# Reading a minibinder interface through its mutations

The target was the UPF0102 protein BURKHO8Y_240212 from Burkholderiales, or possibly one domain of it.

Target sequence: MSKSLGDAFEAHALHYLERQRMRLVARNVRCRGGEIDLVMMDERGALVFVEVRARKGRGFADAATSIGVTKRERLVRAAQHYLATWRGALPACRFDVIAFDAGRIRWLPDAFRADES

Starting minibinder, 65 residues: QKKFRLVKVLKIKAEKIGDNTYRLTIYFLDLDGEEEELTMEFLSKKDLDEFKSAIENEYIFAYIQ

Folding the sequences together gives this model.
Amino acid sequence: MSKSLGDAFEAHALHYLERQRMRLVARNVRCRGGEIDLVMMDERGALVFVEVRARKGRGFADAATSIGVTKRERLVRAAQHYLATWRGALPACRFDVIAFDAGRIRWLPDAFRADES
Amino acid sequence: QKKFRLVKVLKIKAEKIGDNTYRLTIYFLDLDGEEEELTMEFLSKKDLDEFKSAIENEYIFAYIQ
């Protein structure tokens, strides 16, 4: 996937979530073996780790249902590294997916839990 | 039950990488003594500086399941 196309999907997802009254905390969080596209804070103070997905072809499950075990493990790993830098009491956390599928944006709150594999 | 452990921050690097994009890189020792690297991006210098100042004092808590 070209960098500029992926950046456009991320920008769209960010603006969508901001319209849902979330604020951006950080983006492109990376560690060895892990990455998070967006880290958002919701209105209640929860940290929301967001994976942005877009399907390019046909014949596969939609973008949300195609997130595999390896991708979930990478997201969880990066979230753990990010939370290692958190000062004070840990906030509530969750993992959301923003999927661009069939020309539409789908927001899947709480798409999976860290202990699911 | 959540547990916190101290990890040692070795180095923090901040850089501007675009018009309104800033990267923070944190180098630290994990609990096994392995060097780890964490990078993240911010869309304002204010947000980067705020995060950086929160971690500059040598130790951070690590979340362990």

The site combined the target's strand region from L24 to C31 with its helical stretch from Q80 to T85 and nearby loops. The binder's third strand lay along the target's strand, with backbone hydrogen bonds from binder T39 to target R30 and from binder E41 to target R27. Binder F28, L38, M40, F51 and I55 covered the helix around target H81, Y82 and T85.

Nothing was measured in the laboratory: all structures were computed, and each effect was judged from the predicted interface. Every mutation was in the binder, and each variant was compared with the parent sequence, meaning the best design up to that point.

## 1. K2H and L38K

Binder K2, in a loop, had no lasting target contact, while L38, on the third strand, rested against target H81. When both mutations were introduced, predicted binding weakened, and the parent sequence was kept.

The variant could not be placed reliably on the target. A charged lysine may have suited the sheltered space beside H81 poorly, although K2H could also have contributed.

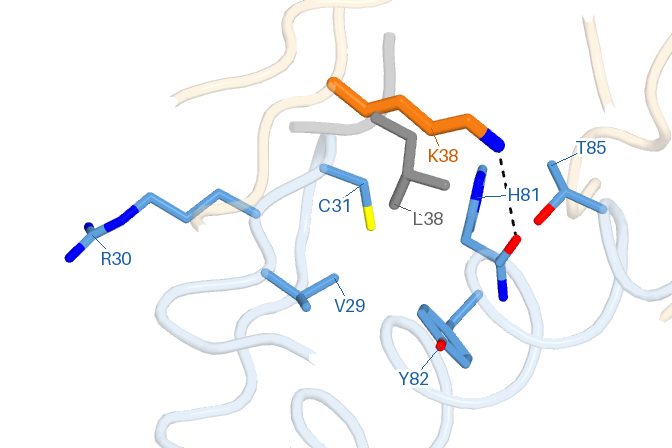
L38K near target V29, R30, C31, H81, Y82 and T85, with the old side chain gray, the new one orange and target residues blue. These views use one predicted model apiece and draw its polar contacts as dashes; the text counts only contacts that most of the models share.

## 2. L43W and I60L

Binder L43, just past the third strand, lay against target L24 and R27, and helix residue I60 grazed target A84. Predicted binding after these mutations was greatly reduced, so both were dropped.

No dependable binding arrangement emerged. Tryptophan's rigid double ring may have been too large for the leucine's place, but its effect could not be separated from that of I60L.

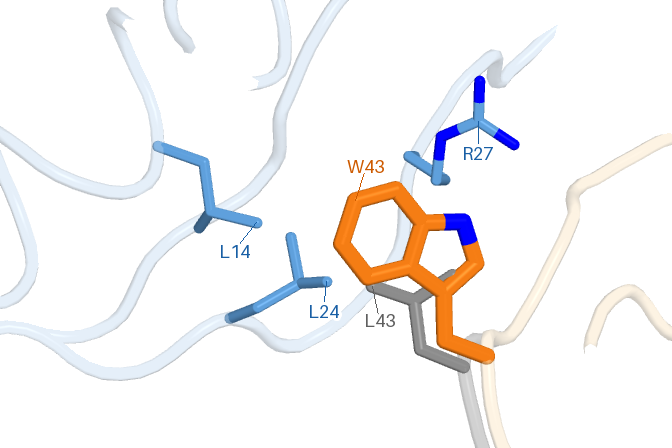
L43W with target L14, L24 and R27.

## 3. L38D and L43F

These mutations replaced the binder leucines touching target H81 and target L24 and R27, respectively. Affinity was expected to fall sharply, and the parent sequence stayed.

The binder's position was again uncertain. Aspartate is short and costly to remove from water, while phenylalanine is wider and flatter than leucine. Either could have disturbed the fit at its end of the strand.

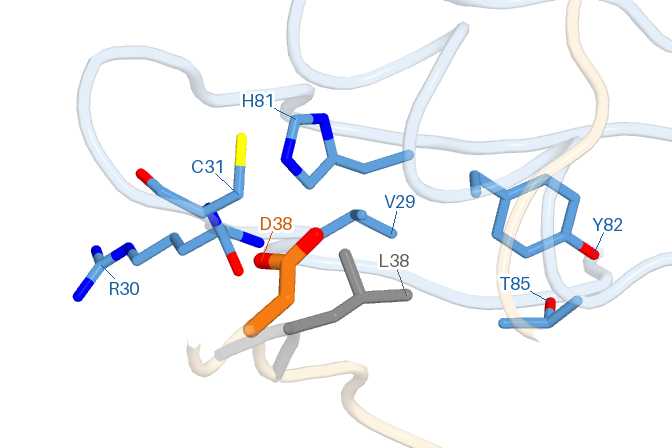
L38D, with the variant laid onto the earlier design's pose, beside target V29, R30, C31, H81, Y82 and T85.

## 4. E41L and I60G

Besides its backbone bond, binder E41 formed a salt bridge with target R27 and a hydrogen bond with N28, and lay against both. Binder I60 only brushed target A84. Computed affinity after the mutations was reduced, and neither was retained.

L41 kept the backbone bond and the packing but lost the salt bridge and the bond to N28, which a hydrocarbon side chain cannot supply. G60 lost touch with the target, and glycine may also have loosened the binder's helix.

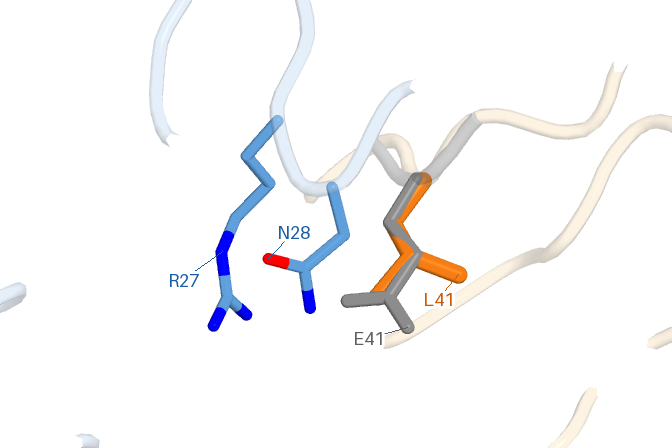
E41L with target R27 and N28.

## 5. A54L

Binder A54, in the helix, made a backbone hydrogen bond to target R87. With leucine there, the modelled complex seemed more loosely bound, so alanine stayed.

L54 had no steady target contact. Because the lost bond involved the backbone, the leucine probably acted indirectly, by shifting how the helix met the target's loop.

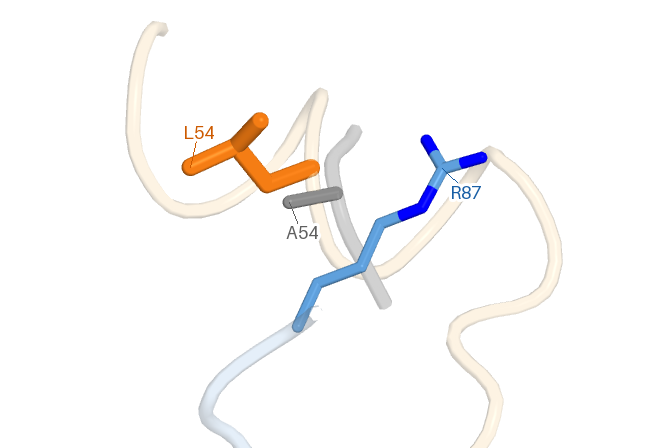
A54L with target R87.

## 6. I26V and A62V

Binder I26, on the second strand, just reached target T85, while A62, in the helix, had no regular contact. When both became valine, predicted binding weakened, and the pair was discarded.

Their contacts were unchanged and did not explain the result. The cause may have been internal, since I26V removes a methyl group and valine suits a helix less well than alanine.

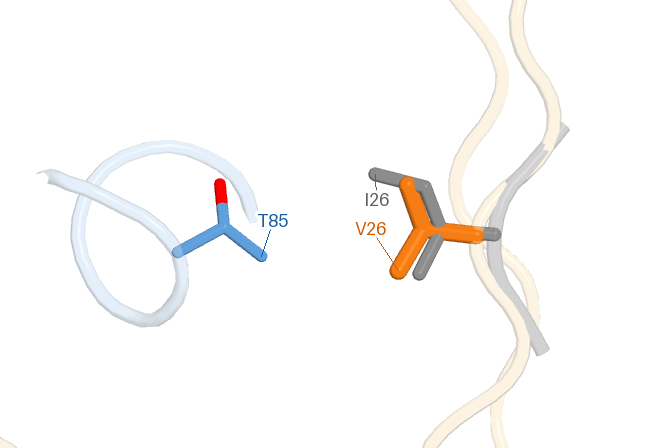
I26V with target T85.

## 7. E36R

Binder E36, on the third strand, formed a salt bridge with target R32. Predicted binding after this charge reversal improved, and the variant became the parent sequence.

R36 lay against target H81, despite coming near the like charge of target R77. Binder F28 moved from H81 to target A84, binder L6 gained a backbone hydrogen bond with A84, and binder F51 lost contact with target T85. The long arginine seems to have favored a new seating on the helix that was worth more than the salt bridge.

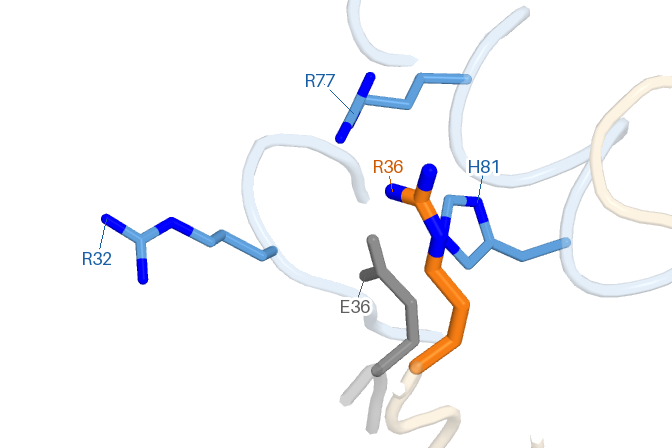
E36R with target R32, R77 and H81.

## 8. R5Y

Binder R5, in the N-terminal loop, lightly touched target A84 and W86. With tyrosine in its place, affinity was expected to drop steeply, so arginine was kept.

The model found no trustworthy placement. Such light contacts hardly explained the size of the loss, though a stiff aromatic ring may have lacked the reach and hydrogen-bond donors useful at the end of the target's helix.

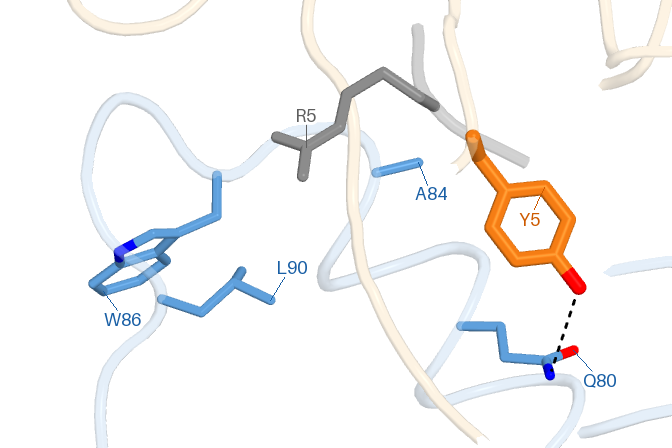
R5Y with target Q80, A84, W86 and L90.

## 9. A54K and Y59H

Both positions lay in the binder's helix, where A54 now only grazed target R87 and Y59 had no steady contact. Computed affinity after the mutations improved, and both were carried forward.

Neither new residue touched the target consistently, so contacts did not explain the gain. Lysine may have suited an exposed position better than the earlier leucine, but the parent sequence had changed since then, and Y59H might have been responsible.

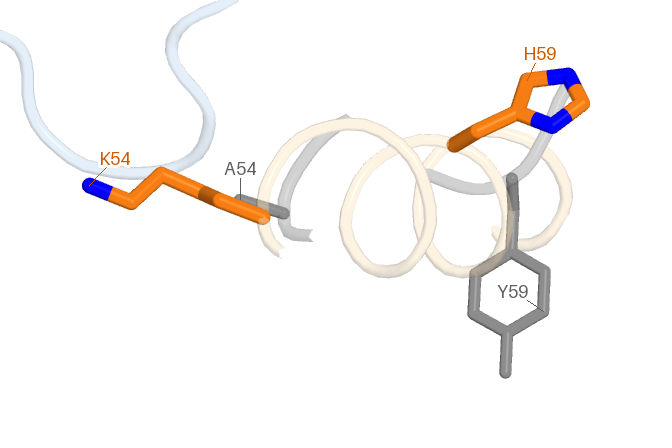
A54K and Y59H, with no target residue close enough to be drawn.

## 10. L31E and T39V

Binder L31, in a loop, had no lasting target contact, and T39 was paired through its backbone with target R30. With these mutations, the modelled complex seemed more tightly bound, and both entered the parent sequence.

V39 kept the backbone bond and added packing against R30, while E31 stayed clear of the target. Binder R36 gained a hydrogen bond to target H81, and binder R23 came near the like-charged R30. Valine favors strands and can cover the hydrocarbon part of an arginine, a plausible benefit that was never separated from L31E.

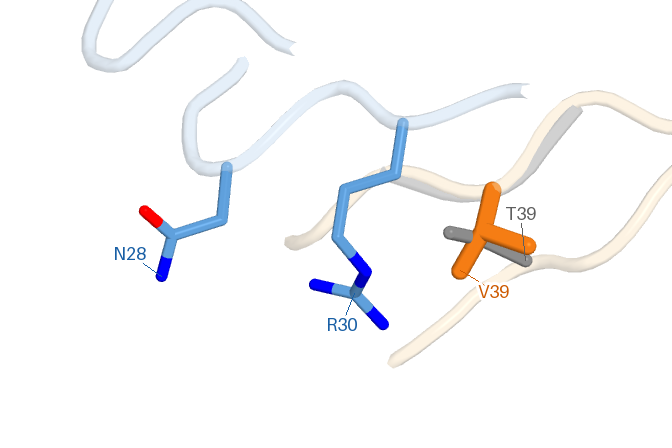
T39V with target N28 and R30.

## 11. L6I and E58N

Binder L6 made a backbone hydrogen bond with target A84 and touched T85, while helix residue E58 rested on target R87. When these mutations were introduced, predicted binding weakened greatly, and the variant was set aside.

I6 touched A84 and T85 but lost the backbone bond, and N58 scarcely reached R87. Binder R36 left target H81, and binder F28 returned to it. Isoleucine branches next to the backbone and may have distorted the loop, though this pair alone could not establish the cause.

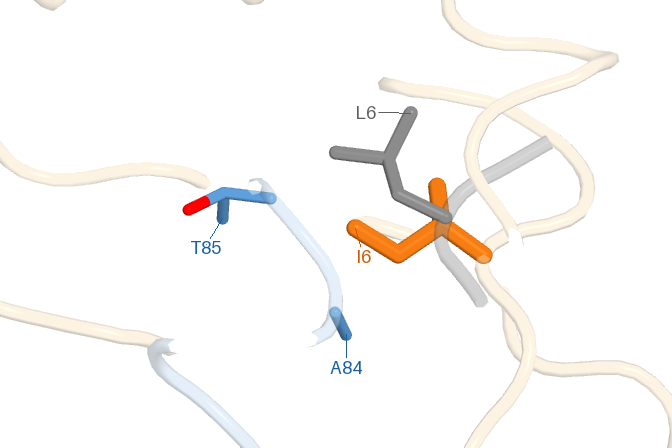
L6I with target A84 and T85.

## 12. R5K and E41R

By now binder R5 hydrogen-bonded to the backbone of target L83 and W86. Binder E41 formed salt bridges with target R27 and R30, alongside its backbone pairing and its bond to N28. Predicted binding after the mutations was much reduced, so the parent sequence stood.

The complex could not be modelled with confidence. R41 would put a positive charge among target arginines, and K5, though still positive, lacks arginine's broad hydrogen-bonding head. Either might have been damaging.

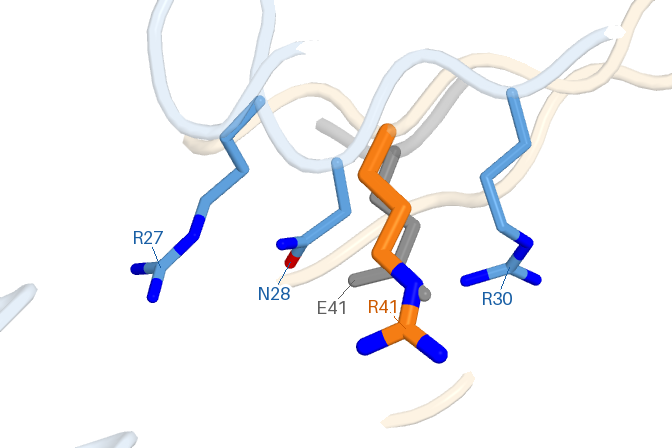
E41R with target R27, N28 and R30.

## 13. F4L and L43E

Binder F4, in the N-terminal loop, lay across target Q80, H81 and A84, while L43 touched target L24 and R27. Affinity was expected to decrease with this pair, which was not adopted.

L4 kept the same partners, and E43 still touched L24 while forming a salt bridge with R27. However, binder E41 lost its own bridge to R27, and binder R36 lost its hydrogen bond to H81. The new glutamate may simply have competed for R27, and the smaller L4 may have supported the helix contacts less well.

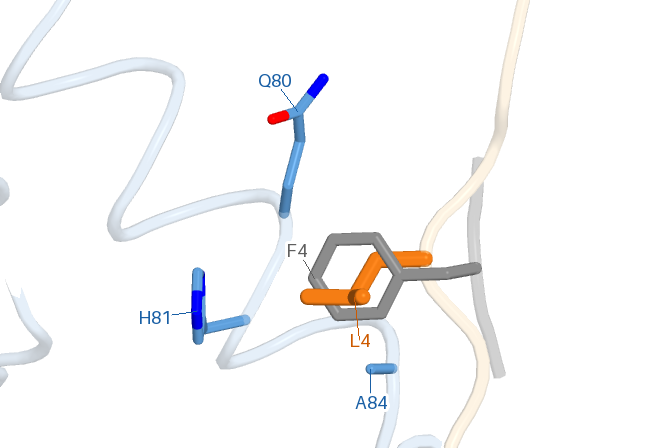
F4L with target Q80, H81 and A84.

## 14. R5H and V39L

Binder R5 bonded to the backbone of target L83 and W86, and V39 both paired with and leaned against target R30. Computed affinity after the mutations was sharply reduced, and neither was kept.

H5 had no steady contact, and L39 retained only its backbone bond. Binder F4 and L6 lost their contacts with target A84, and binder F28 shifted to target H81. Binder R36 lost its bond to H81 and met the like-charged target R32. Histidine may have been too short to anchor the loop, although V39L could have shared the blame.

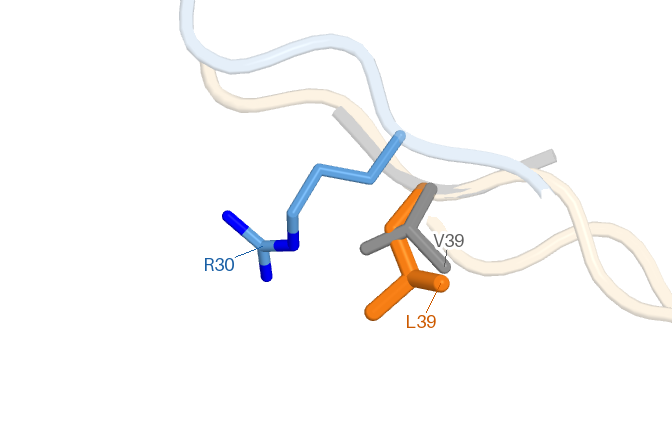
V39L with target R30.

## 15. E58N

Binder E58, which rested on target R87, was now mutated alone. The modelled complex seemed about as tightly bound, and the parent sequence was retained.

N58 still lay against R87, so the negative charge appeared dispensable. This pointed to L6I, alone or in combination with E58N, as the source of the large loss in variant 11.

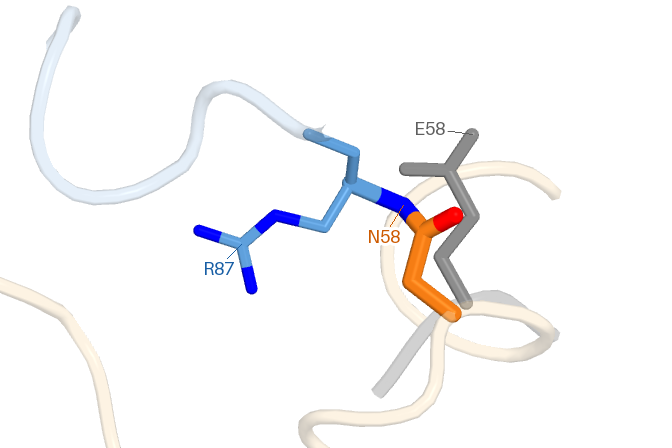
E58N with target R87.

## 16. V7K

Binder V7, on the first strand, had no regular target contact. When lysine was introduced, predicted binding was essentially unchanged, and valine stayed.

K7 also made no steady contact, suggesting that this position could accept a charge without disturbing the nearby loop.

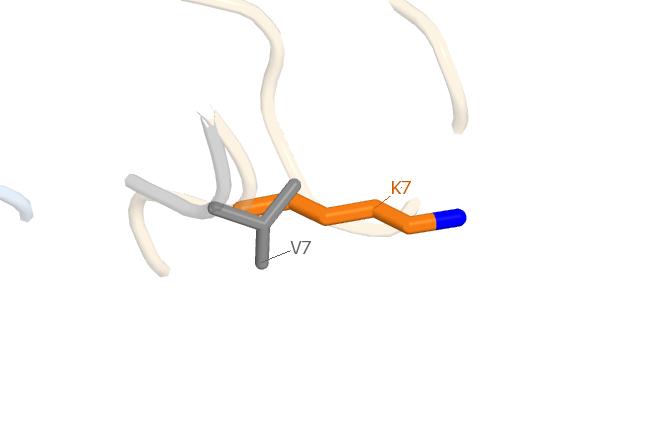
V7K, with no target residue near enough to be drawn.

## 17. A62P

Binder A62, late in the helix, had no lasting target contact. Predicted binding after the change to proline was reduced, so the mutation was dropped.

P62 made no contact either, leaving no direct explanation. Proline lacks the backbone hydrogen that a helix needs, and, like the earlier valine, it may have destabilized the binder locally.

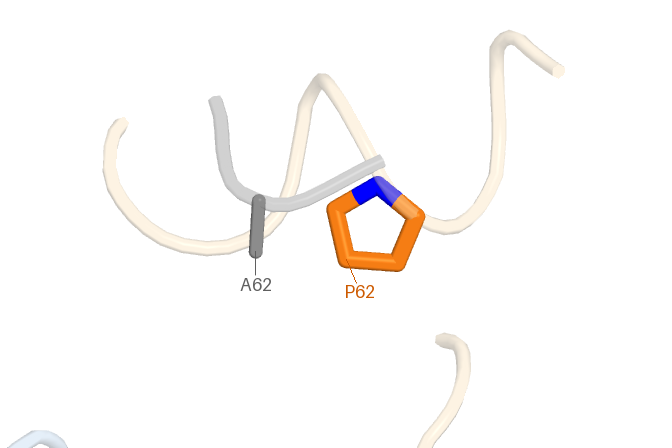
A62P, with the old binder laid onto the new pose and no target residue close enough to be drawn.

## What the target wants from a binder

The best design was variant 10, carrying L31E, E36R, T39V, A54K and Y59H. Its interface was confidently modelled, and it was predicted to bind far better than the starting design.

Final sequence: QKKFRLVKVLKIKAEKIGDNTYRLTIYFLDEDGEERELVMEFLSKKDLDEFKSKIENEHIFAYIQ

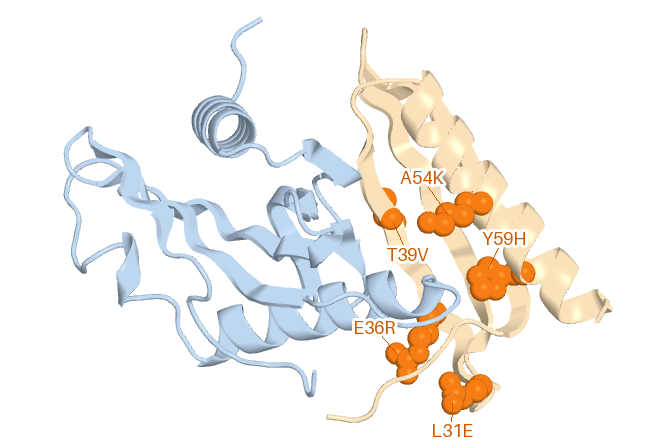
The final complex, with the target pale blue, the binder pale orange and side chains that differ from the start as orange spheres.

The predictions favored a binder that held both the target's strand and its helix. Along the strand, they favored backbone pairing through binder positions 39 and 41, with valine at 39 against target R30 and glutamate at 41 meeting target R27, N28 and R30. Leucines at binder 38 and 43 flanked this pairing. Binder M40, F42, F51 and I55, never varied, supplied hydrophobic cover over target A26, V29, Y82 and T85.

At the helix, the predictions favored arginine at binder 36 against target H81, the clearest single gain. They also favored an intact N-terminal loop, with binder F4 across the helix, R5 bonding to the backbone of target L83 and W86, and L6 bonding to target A84. Binder positions 7 and 58 tolerated the polar replacements tried.

The predictions argued against replacing binder R5, placing leucine at 54 or proline at 62, and probably against isoleucine at 6. Charges at 38, aromatic or acidic residues at 43, and loss of the acid at 41 also fared poorly, though these were seen only alongside other mutations and remain less certain.